The target was the predicted thiol-disulfide oxidoreductase YuxK (DCC family) from Chloroflexota.

Target sequence: MGEIVLIFDGWCGFCTRAARWIRRWDRRGRVRLVPCQRPGAPERYGLTRAQCEEAAWAITPDGQRHRGAAAVLAALDGALGWPGLLRLYAFPPIRWLVDGLYEQIAWHRGRLPGVRPYCEEHPEECGA

Starting minibinder: DDDDEEEERRMMIILTYMMAEQFKRTADRFKRMAEEYDKDSDEAKLLRFMYRHFYAMHIILIKILIKLIKNQ

In silico complex, binder last:
Amino acid sequence: MGEIVLIFDGWCGFCTRAARWIRRWDRRGRVRLVPCQRPGAPERYGLTRAQCEEAAWAITPDGQRHRGAAAVLAALDGALGWPGLLRLYAFPPIRWLVDGLYEQIAWHRGRLPGVRPYCEEHPEECGA
Amino acid sequence: DDDDEEEERRMMIILTYMMAEQFKRTADRFKRMAEEYDKDSDEAKLLRFMYRHFYAMHIILIKILIKLIKNQ
């Protein structure tokens, strides 16, 4: 399995916690974590700044872009070496569950327990 | 450290609650879909089966959630 790029909102504390979980689980280095605020990063992957601030995105080795819950499933496939969690997204009950969970988290992300935002800890990586 | 571990535990409790609610919402969606078919149709019977299954998963997650809260 090739490298999966996960683009996340670096000013979001919960998103930073999620990225830390992915990094901890990704023992084989298959997931590259990129903060949305890194200069030039959204454009490199065909995204706008607004798109990656609104939701997480993942770029799979085949070049396809996945948004939101699908991005999380792609990152989990890479980090944990699971065979095709992203393929389960094609089934409507699975899609409904993970999309619903993702949107509920995204709606409440400012109130969810988080950590110090990535861009606060690493301002140089976010254009500071 | 211990603060980070406690916050991760609290986050797992919140996420478990949110997931339980998504199973209930999905179950309710199957129930509503079944109401659009004749009640004795094969389609309605399948959709009510899916409703009961997803609702059972919701209940299981609620039981796990209660155990997580009590073990704090």
């Amino acid at each position: 399995m090739g490298e999966i790029v996960l683009i996340f909102d670096g000013w979001c504390g919960f998103c930073t916690r999620a990225a830390r979980w992915i990094r901890r689980w990704d023992r084989r280095g298959r997931v590259r974590l990129v903060p949305c605020q890194r200069p030039g990063a959204p454009e490199r992957y065909g995204l706008t700044r607004a798109q990656c601030e609104e939701a997480a995105w993942a770029i799979t080795p085949d070049g396809q872009r996945h948004r939101g819950a699908a991005a999380v499933l792609a990152a989990l496939d890479g980090a944990l070496g699971w065979p095709g969690l992203l393929r389960l997204y094609a089934f409507p009950p699975i899609r409904w569950l993970v999309d619903g969970l993702y949107e509920q988290i995204a709606w409440h992300r400012g109130r969810l327990p988080g950590v110090r935002p990535y861009c606060e800890e690493h301002p140089e990586e976010c254009g500071a | 450290d211990d603060d980070d571990e406690e916050e991760e535990r609290r986050m797992m409790i919140i996420l478990t609650y949110m997931m339980a609610e998504q199973f209930k919402r999905t179950a309710d969606r199957f129930k509503r879909m079944a109401e659009e078919y004749d009640k004795d149709s094969d389609e309605a019977k399948l959709l009510r089966f899916m409703y009961r299954h997803f609702y059972a998963m919701h209940i299981i997650l609620i039981k796990i959630l209660i155990k997580l809260i009590k073990n704090q």

All structures and outcomes described here were computed predictions, and none was measured in a laboratory.

## Variant 1: p.Gln22Glu

Predicted binding was examined for p.Gln22Glu, and the result was a loss relative to the starting design, the initial reference. In the binder's first helix, Gln22 had rested against target Gly100 and Leu101 and hydrogen-bonded to Gln104. The variant could not be placed reliably, perhaps because a negative charge was costly beside that nonpolar surface.

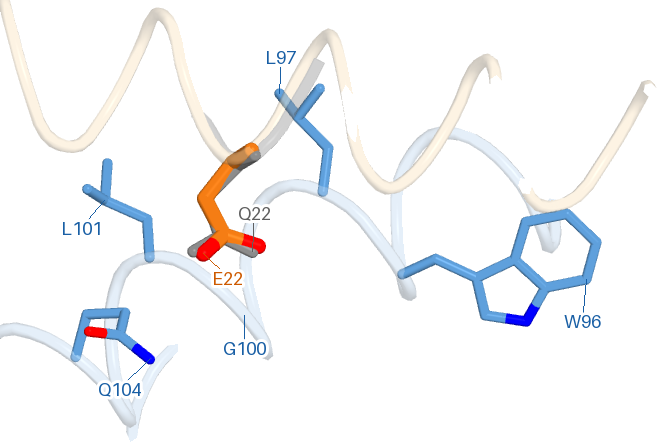
The p.Gln22Glu swap near target Gly100, Leu101 and Gln104, with the old side chain gray, the new one orange and target residues blue. Throughout, dashed lines are the polar contacts of just the one model drawn; the text goes by what most predictions agree on, which may be fewer bonds.

## Variant 2: p.Glu8Asn

For p.Glu8Asn, the computed call was about even, and the reference stayed. Binder Glu8 had packed against and hydrogen-bonded to target Trp21 while forming a salt bridge with Arg24. Asparagine kept both Trp21 interactions and traded the bridge for a hydrogen bond to target Arg17, which may have compensated. Binder Met11 also lost contact with target Leu112.

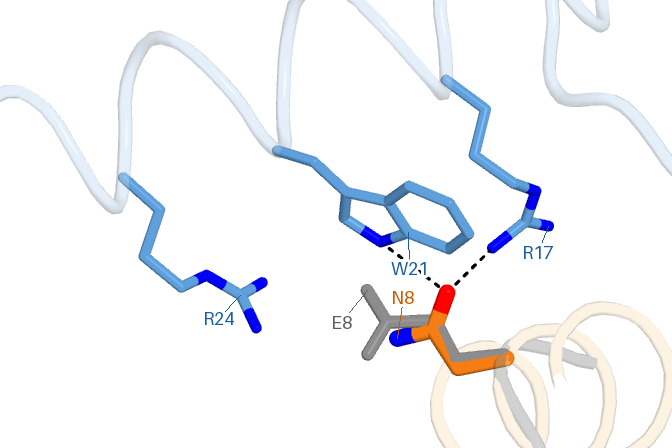
The p.Glu8Asn swap beside target Arg17, Trp21 and Arg24.

## Variant 3: p.Glu8His and p.Met18Pro

In the predictions, p.Glu8His with p.Met18Pro appeared to compromise binding. No dependable complex emerged. Binder Met18 had leaned on target Gln104 from the middle of the first helix, where proline would be expected to disrupt backbone hydrogen bonding. Histidine also removed the acidic partner of target Arg24, so neither swap could be blamed alone.

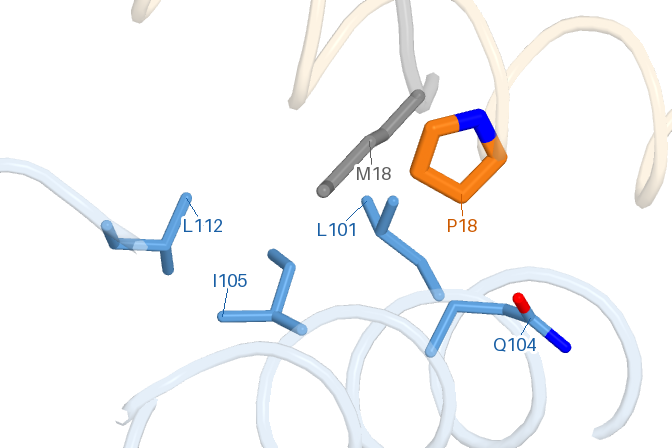
The p.Met18Pro swap near target Leu101, Gln104 and Ile105.

## Variant 4: p.Ile14Lys and p.Leu15Phe

Binding was modelled for p.Ile14Lys with p.Leu15Phe, and it fell below the reference. Binder Ile14 had touched target Pro113, while binder Leu15 met target Trp21 and Ile105. The variant's placement was uncertain, but either the added charge or the bulkier ring could have disturbed this hydrophobic patch.

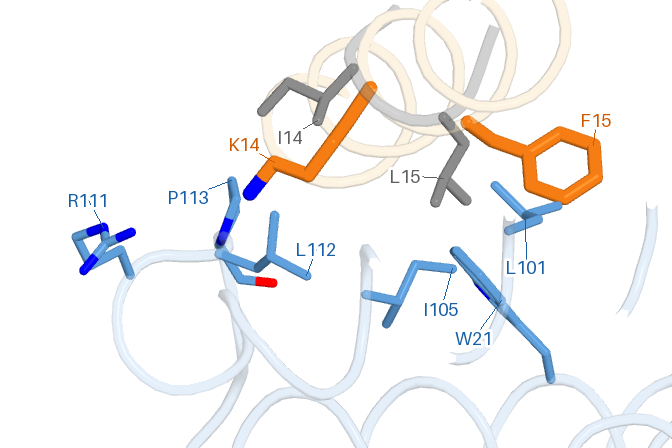
The p.Ile14Lys and p.Leu15Phe variant laid onto the earlier pose, near target Trp21, Ile105 and Pro113.

## Variant 5: p.Glu8Arg and p.Met33Phe

The pair p.Glu8Arg and p.Met33Phe was predicted to be worse. Arginine put a positive charge where the binder had paired with target Arg24, and phenylalanine replaced a flexible side chain lying against target Trp96. Repulsion and crowding were both plausible, though there was no trustworthy structure to distinguish them.

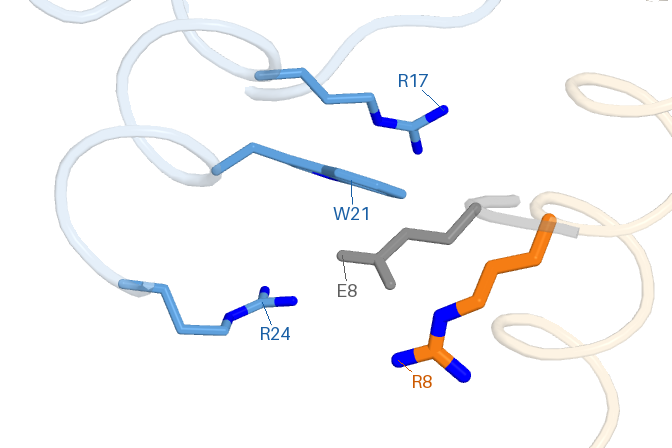
The p.Glu8Arg swap with target Arg17, Trp21 and Arg24.

## Variant 6: p.Glu6Lys and p.Thr26Val

By the modelling, p.Glu6Lys with p.Thr26Val appeared to boost binding, and both swaps entered the reference. Binder position 6 had no persistent target contact before or after. Binder Thr26 had touched target Leu97, whereas valine reached Trp96 as well.

Exchanging a hydroxyl for a methyl group probably suited this nonpolar surface without adding much bulk, although the valine was never tried alone. The gain came despite the loss of the hydrogen bond from binder Gln22 to target Gln104 and of the contact between binder Phe54 and target Leu97.

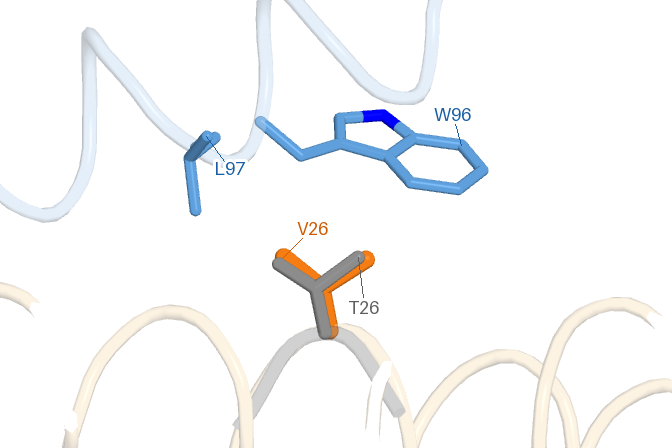
The p.Thr26Val swap beside target Trp96 and Leu97.

## Variant 7: p.Phe54Met

When binding was computed for p.Phe54Met, the result was a loss against the new reference. Phe54, on the binder's second helix, had rested on target Pro93, and methionine gave no reliable binding mode. Aromatic faces often pack well against proline rings, an arrangement that a flexible chain may not have reproduced.

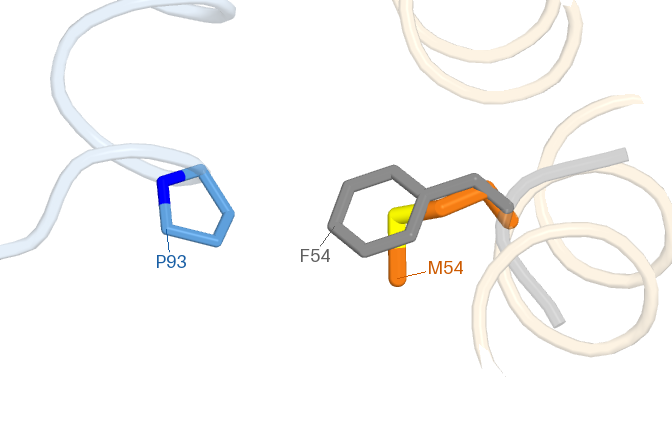
The p.Phe54Met swap beside target Pro93.

## Variant 8: p.Glu8Gln

For p.Glu8Gln, the prediction was weaker binding. In this reference, binder Glu8 only grazed target Trp21 and Arg24, and glutamine brushed the same residues plus Arg17. Such faint contacts did not explain the decline. Nor was loss of charge a sufficient account, since neutral asparagine had been tolerated earlier.

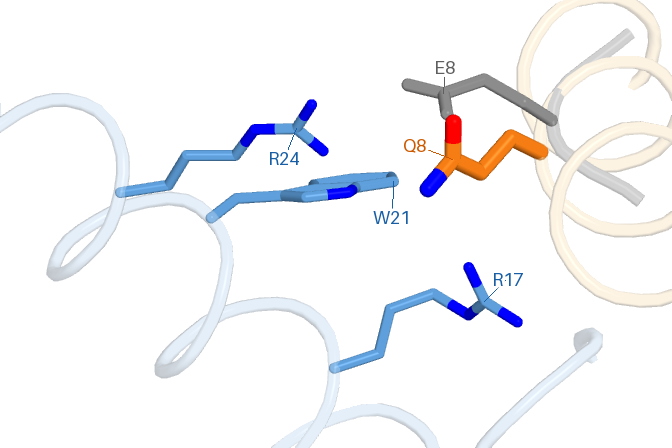
The p.Glu8Gln swap near target Arg17, Trp21 and Arg24.

## Variant 9: p.Leu15Thr and p.Phe30Leu

As modelled, p.Leu15Thr with p.Phe30Leu appeared to compromise binding severely. No credible complex was found. Binder Leu15 had packed against target Ile105, and binder Phe30 against target Pro93 and Trp96. Both swaps shrank hydrophobic side chains, and threonine also brought polarity and a lower preference for helices.

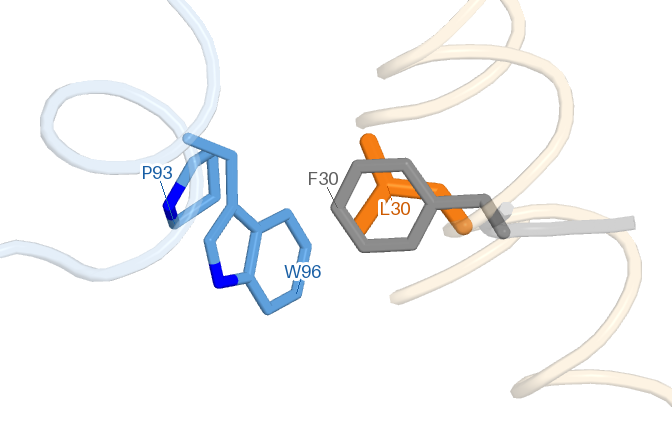
The p.Phe30Leu swap near target Pro93 and Trp96.

## Variant 10: p.Phe30Leu

Predicted binding was examined for p.Phe30Leu alone, and the result was a large gain, making this variant the reference. Leucine retained the contacts with target Pro93 and Trp96, and binder Val26 now reached Pro93 too. The smaller side chain may have let the helix settle more snugly.

The preceding variant differed from this one only by p.Leu15Thr. Its decline therefore traced to the threonine, which had masked a favorable swap.

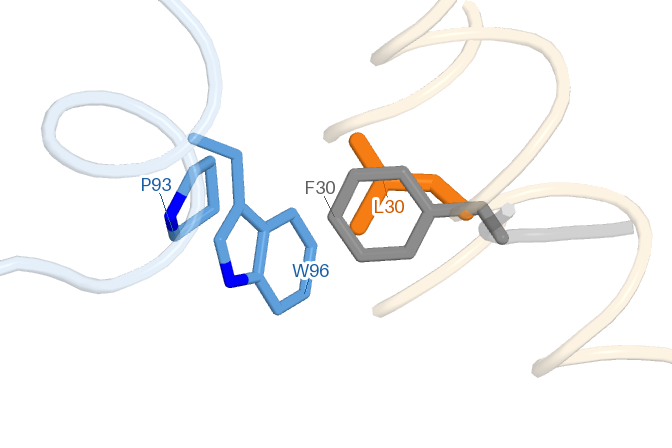
The p.Phe30Leu swap with target Pro93 and Trp96.

## Variant 11: p.Phe23Ile and p.Val26Leu

For p.Phe23Ile with p.Val26Leu, the computed call was far worse. Binder Phe23 had covered target Leu97, and binder Val26 had nestled among target Pro93, Trp96 and Leu97. The variant had no well-defined placement. Leucine may have overfilled the valine's space, or isoleucine may have offered less packing than the ring it replaced.

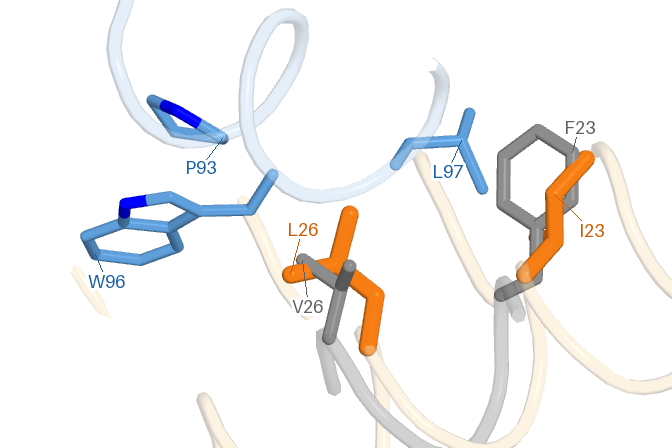
The p.Phe23Ile and p.Val26Leu swaps near target Pro93, Trp96 and Leu97.

## Variant 12: p.Glu8Gln and p.Met33Ile

In the calculations, p.Glu8Gln with p.Met33Ile appeared to weaken binding. In the reference, binder Glu8 again held target Trp21 through packing and a hydrogen bond, and Arg24 through a salt bridge. Glutamine merely skimmed target Arg17 and Trp21. Because binder Ile33 preserved the contact with target Trp96, glutamine was the likelier cause, in keeping with its earlier result alone.

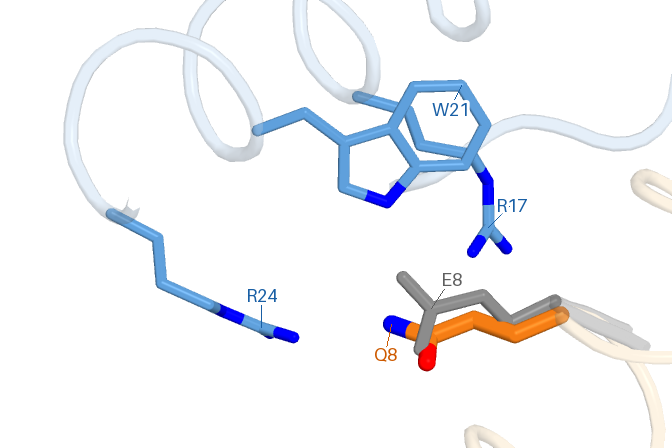
The p.Glu8Gln swap beside target Arg17, Trp21 and Arg24.

## Variant 13: p.Met11Tyr and p.Val26Phe

Binding was predicted for p.Met11Tyr with p.Val26Phe, and it dropped far below the reference. Binder Met11 had fitted among target Phe14, Arg17, Trp21, Leu112 and Pro113, while binder Val26 occupied the patch around target Trp96. A rigid aromatic ring might have been too large at either site, but the variant's geometry remained unresolved.

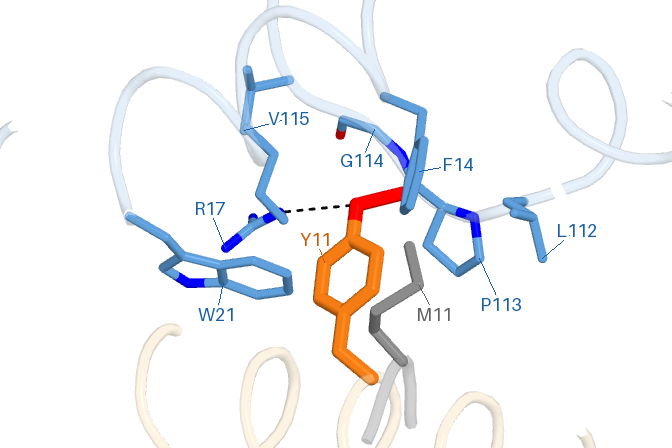
The p.Met11Tyr swap among target Phe14, Arg17, Trp21, Leu112 and Pro113.

## Variant 14: p.Arg29Glu and p.Leu30Met

The combination of p.Arg29Glu and p.Leu30Met was predicted to be much worse. It yielded no convincing bound arrangement. Binder Arg29 and Leu30 had both lain against target Trp96, with the leucine also meeting Pro93. A short, negative glutamate is generally a poorer partner than arginine for an indole face, and methionine lacks leucine's branched shape, so either could have contributed.

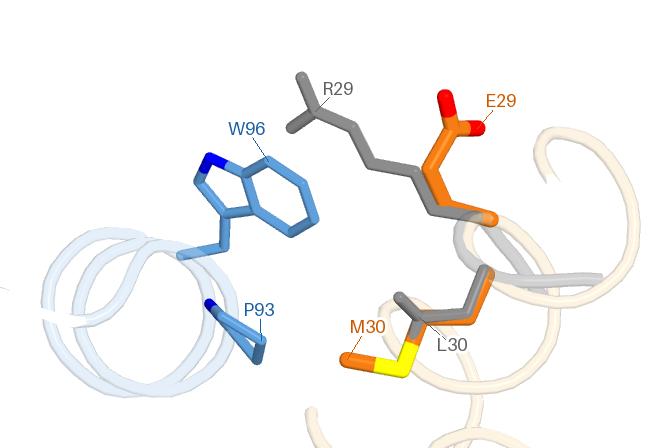
The p.Arg29Glu and p.Leu30Met swaps beside target Pro93 and Trp96.

## Variant 15: p.Met19Leu and p.Tyr37Lys

By the predictions, p.Met19Leu with p.Tyr37Lys appeared to strengthen binding, and both swaps were carried forward. Binder Met19 had packed against target Leu97 and Leu101, which leucine touched only lightly. Position 37, in the binder's loop, made no lasting target contact with either side chain. The contacts left this improvement unexplained.

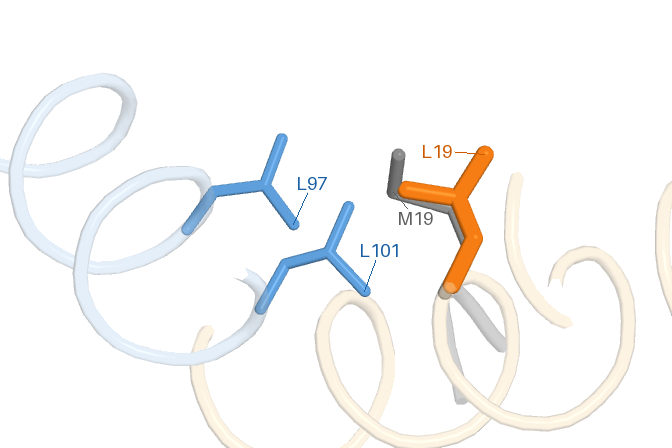
The p.Met19Leu swap near target Leu97 and Leu101.

## Variant 16: p.Glu8Gln and p.Arg25Gln

Modelled binding was examined for p.Glu8Gln with p.Arg25Gln, and the result was a large loss. The binder shifted on the target: its position 8 let go of target Trp21 and Arg24, and its Leu15 also left Trp21. Binder Arg25 had grazed target Gln104, whereas the glutamine lay loosely near target Leu80 and Trp82. The drop exceeded those of earlier p.Glu8Gln variants, suggesting a contribution from the second swap or from the changed reference.

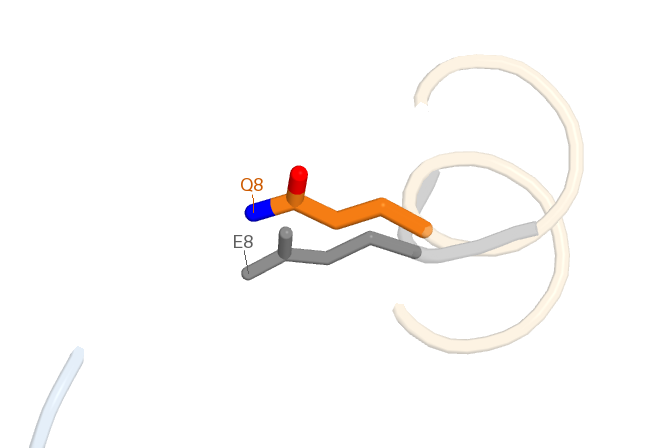
The p.Glu8Gln swap, with the old binder laid onto the new pose and no target residue near enough to draw.

## The resulting design

The best design was variant 15, which carried p.Glu6Lys, p.Met19Leu, p.Thr26Val, p.Phe30Leu and p.Tyr37Lys. It was predicted to bind far better than the starting design, and its interface was modelled with confidence.

Final sequence: DDDDEKEERRMMIILTYMLAEQFKRVADRLKRMAEEKDKDSDEAKLLRFMYRHFYAMHIILIKILIKLIKNQ

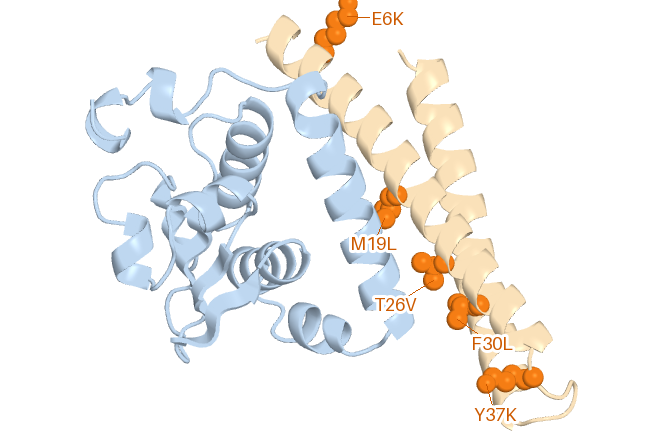
The whole final complex, with the target pale blue, the binder pale orange and side chains that differ from the start as orange spheres.

The predictions favored a binder whose first helix spanned two largely hydrophobic patches. Around target Trp21 and Pro113, they favored flexible Met11 and aliphatic Ile14 and Leu15 on the binder, edged by Glu8 pairing with target Trp21 and Arg24. Asparagine was tolerated at position 8 in the starting design, but every variant with glutamine there fared worse. Between the patches, neutral binder Gln22 was preferred to glutamate.

Around target Pro93, Trp96 and Leu97, the predictions favored compact hydrophobic side chains at binder positions 26 and 30, with Leu30 the best-supported single gain. Binder Phe23, Arg29, Met33 and Phe54 surrounded them, and the ring at position 54 was preferred to methionine. The comparisons argued strongly against threonine at binder position 15. More tentatively, since these swaps came in pairs, they argued against proline within the first helix, added bulk at positions 11 and 26, lysine at 14, and charge reversal at 8 or 29.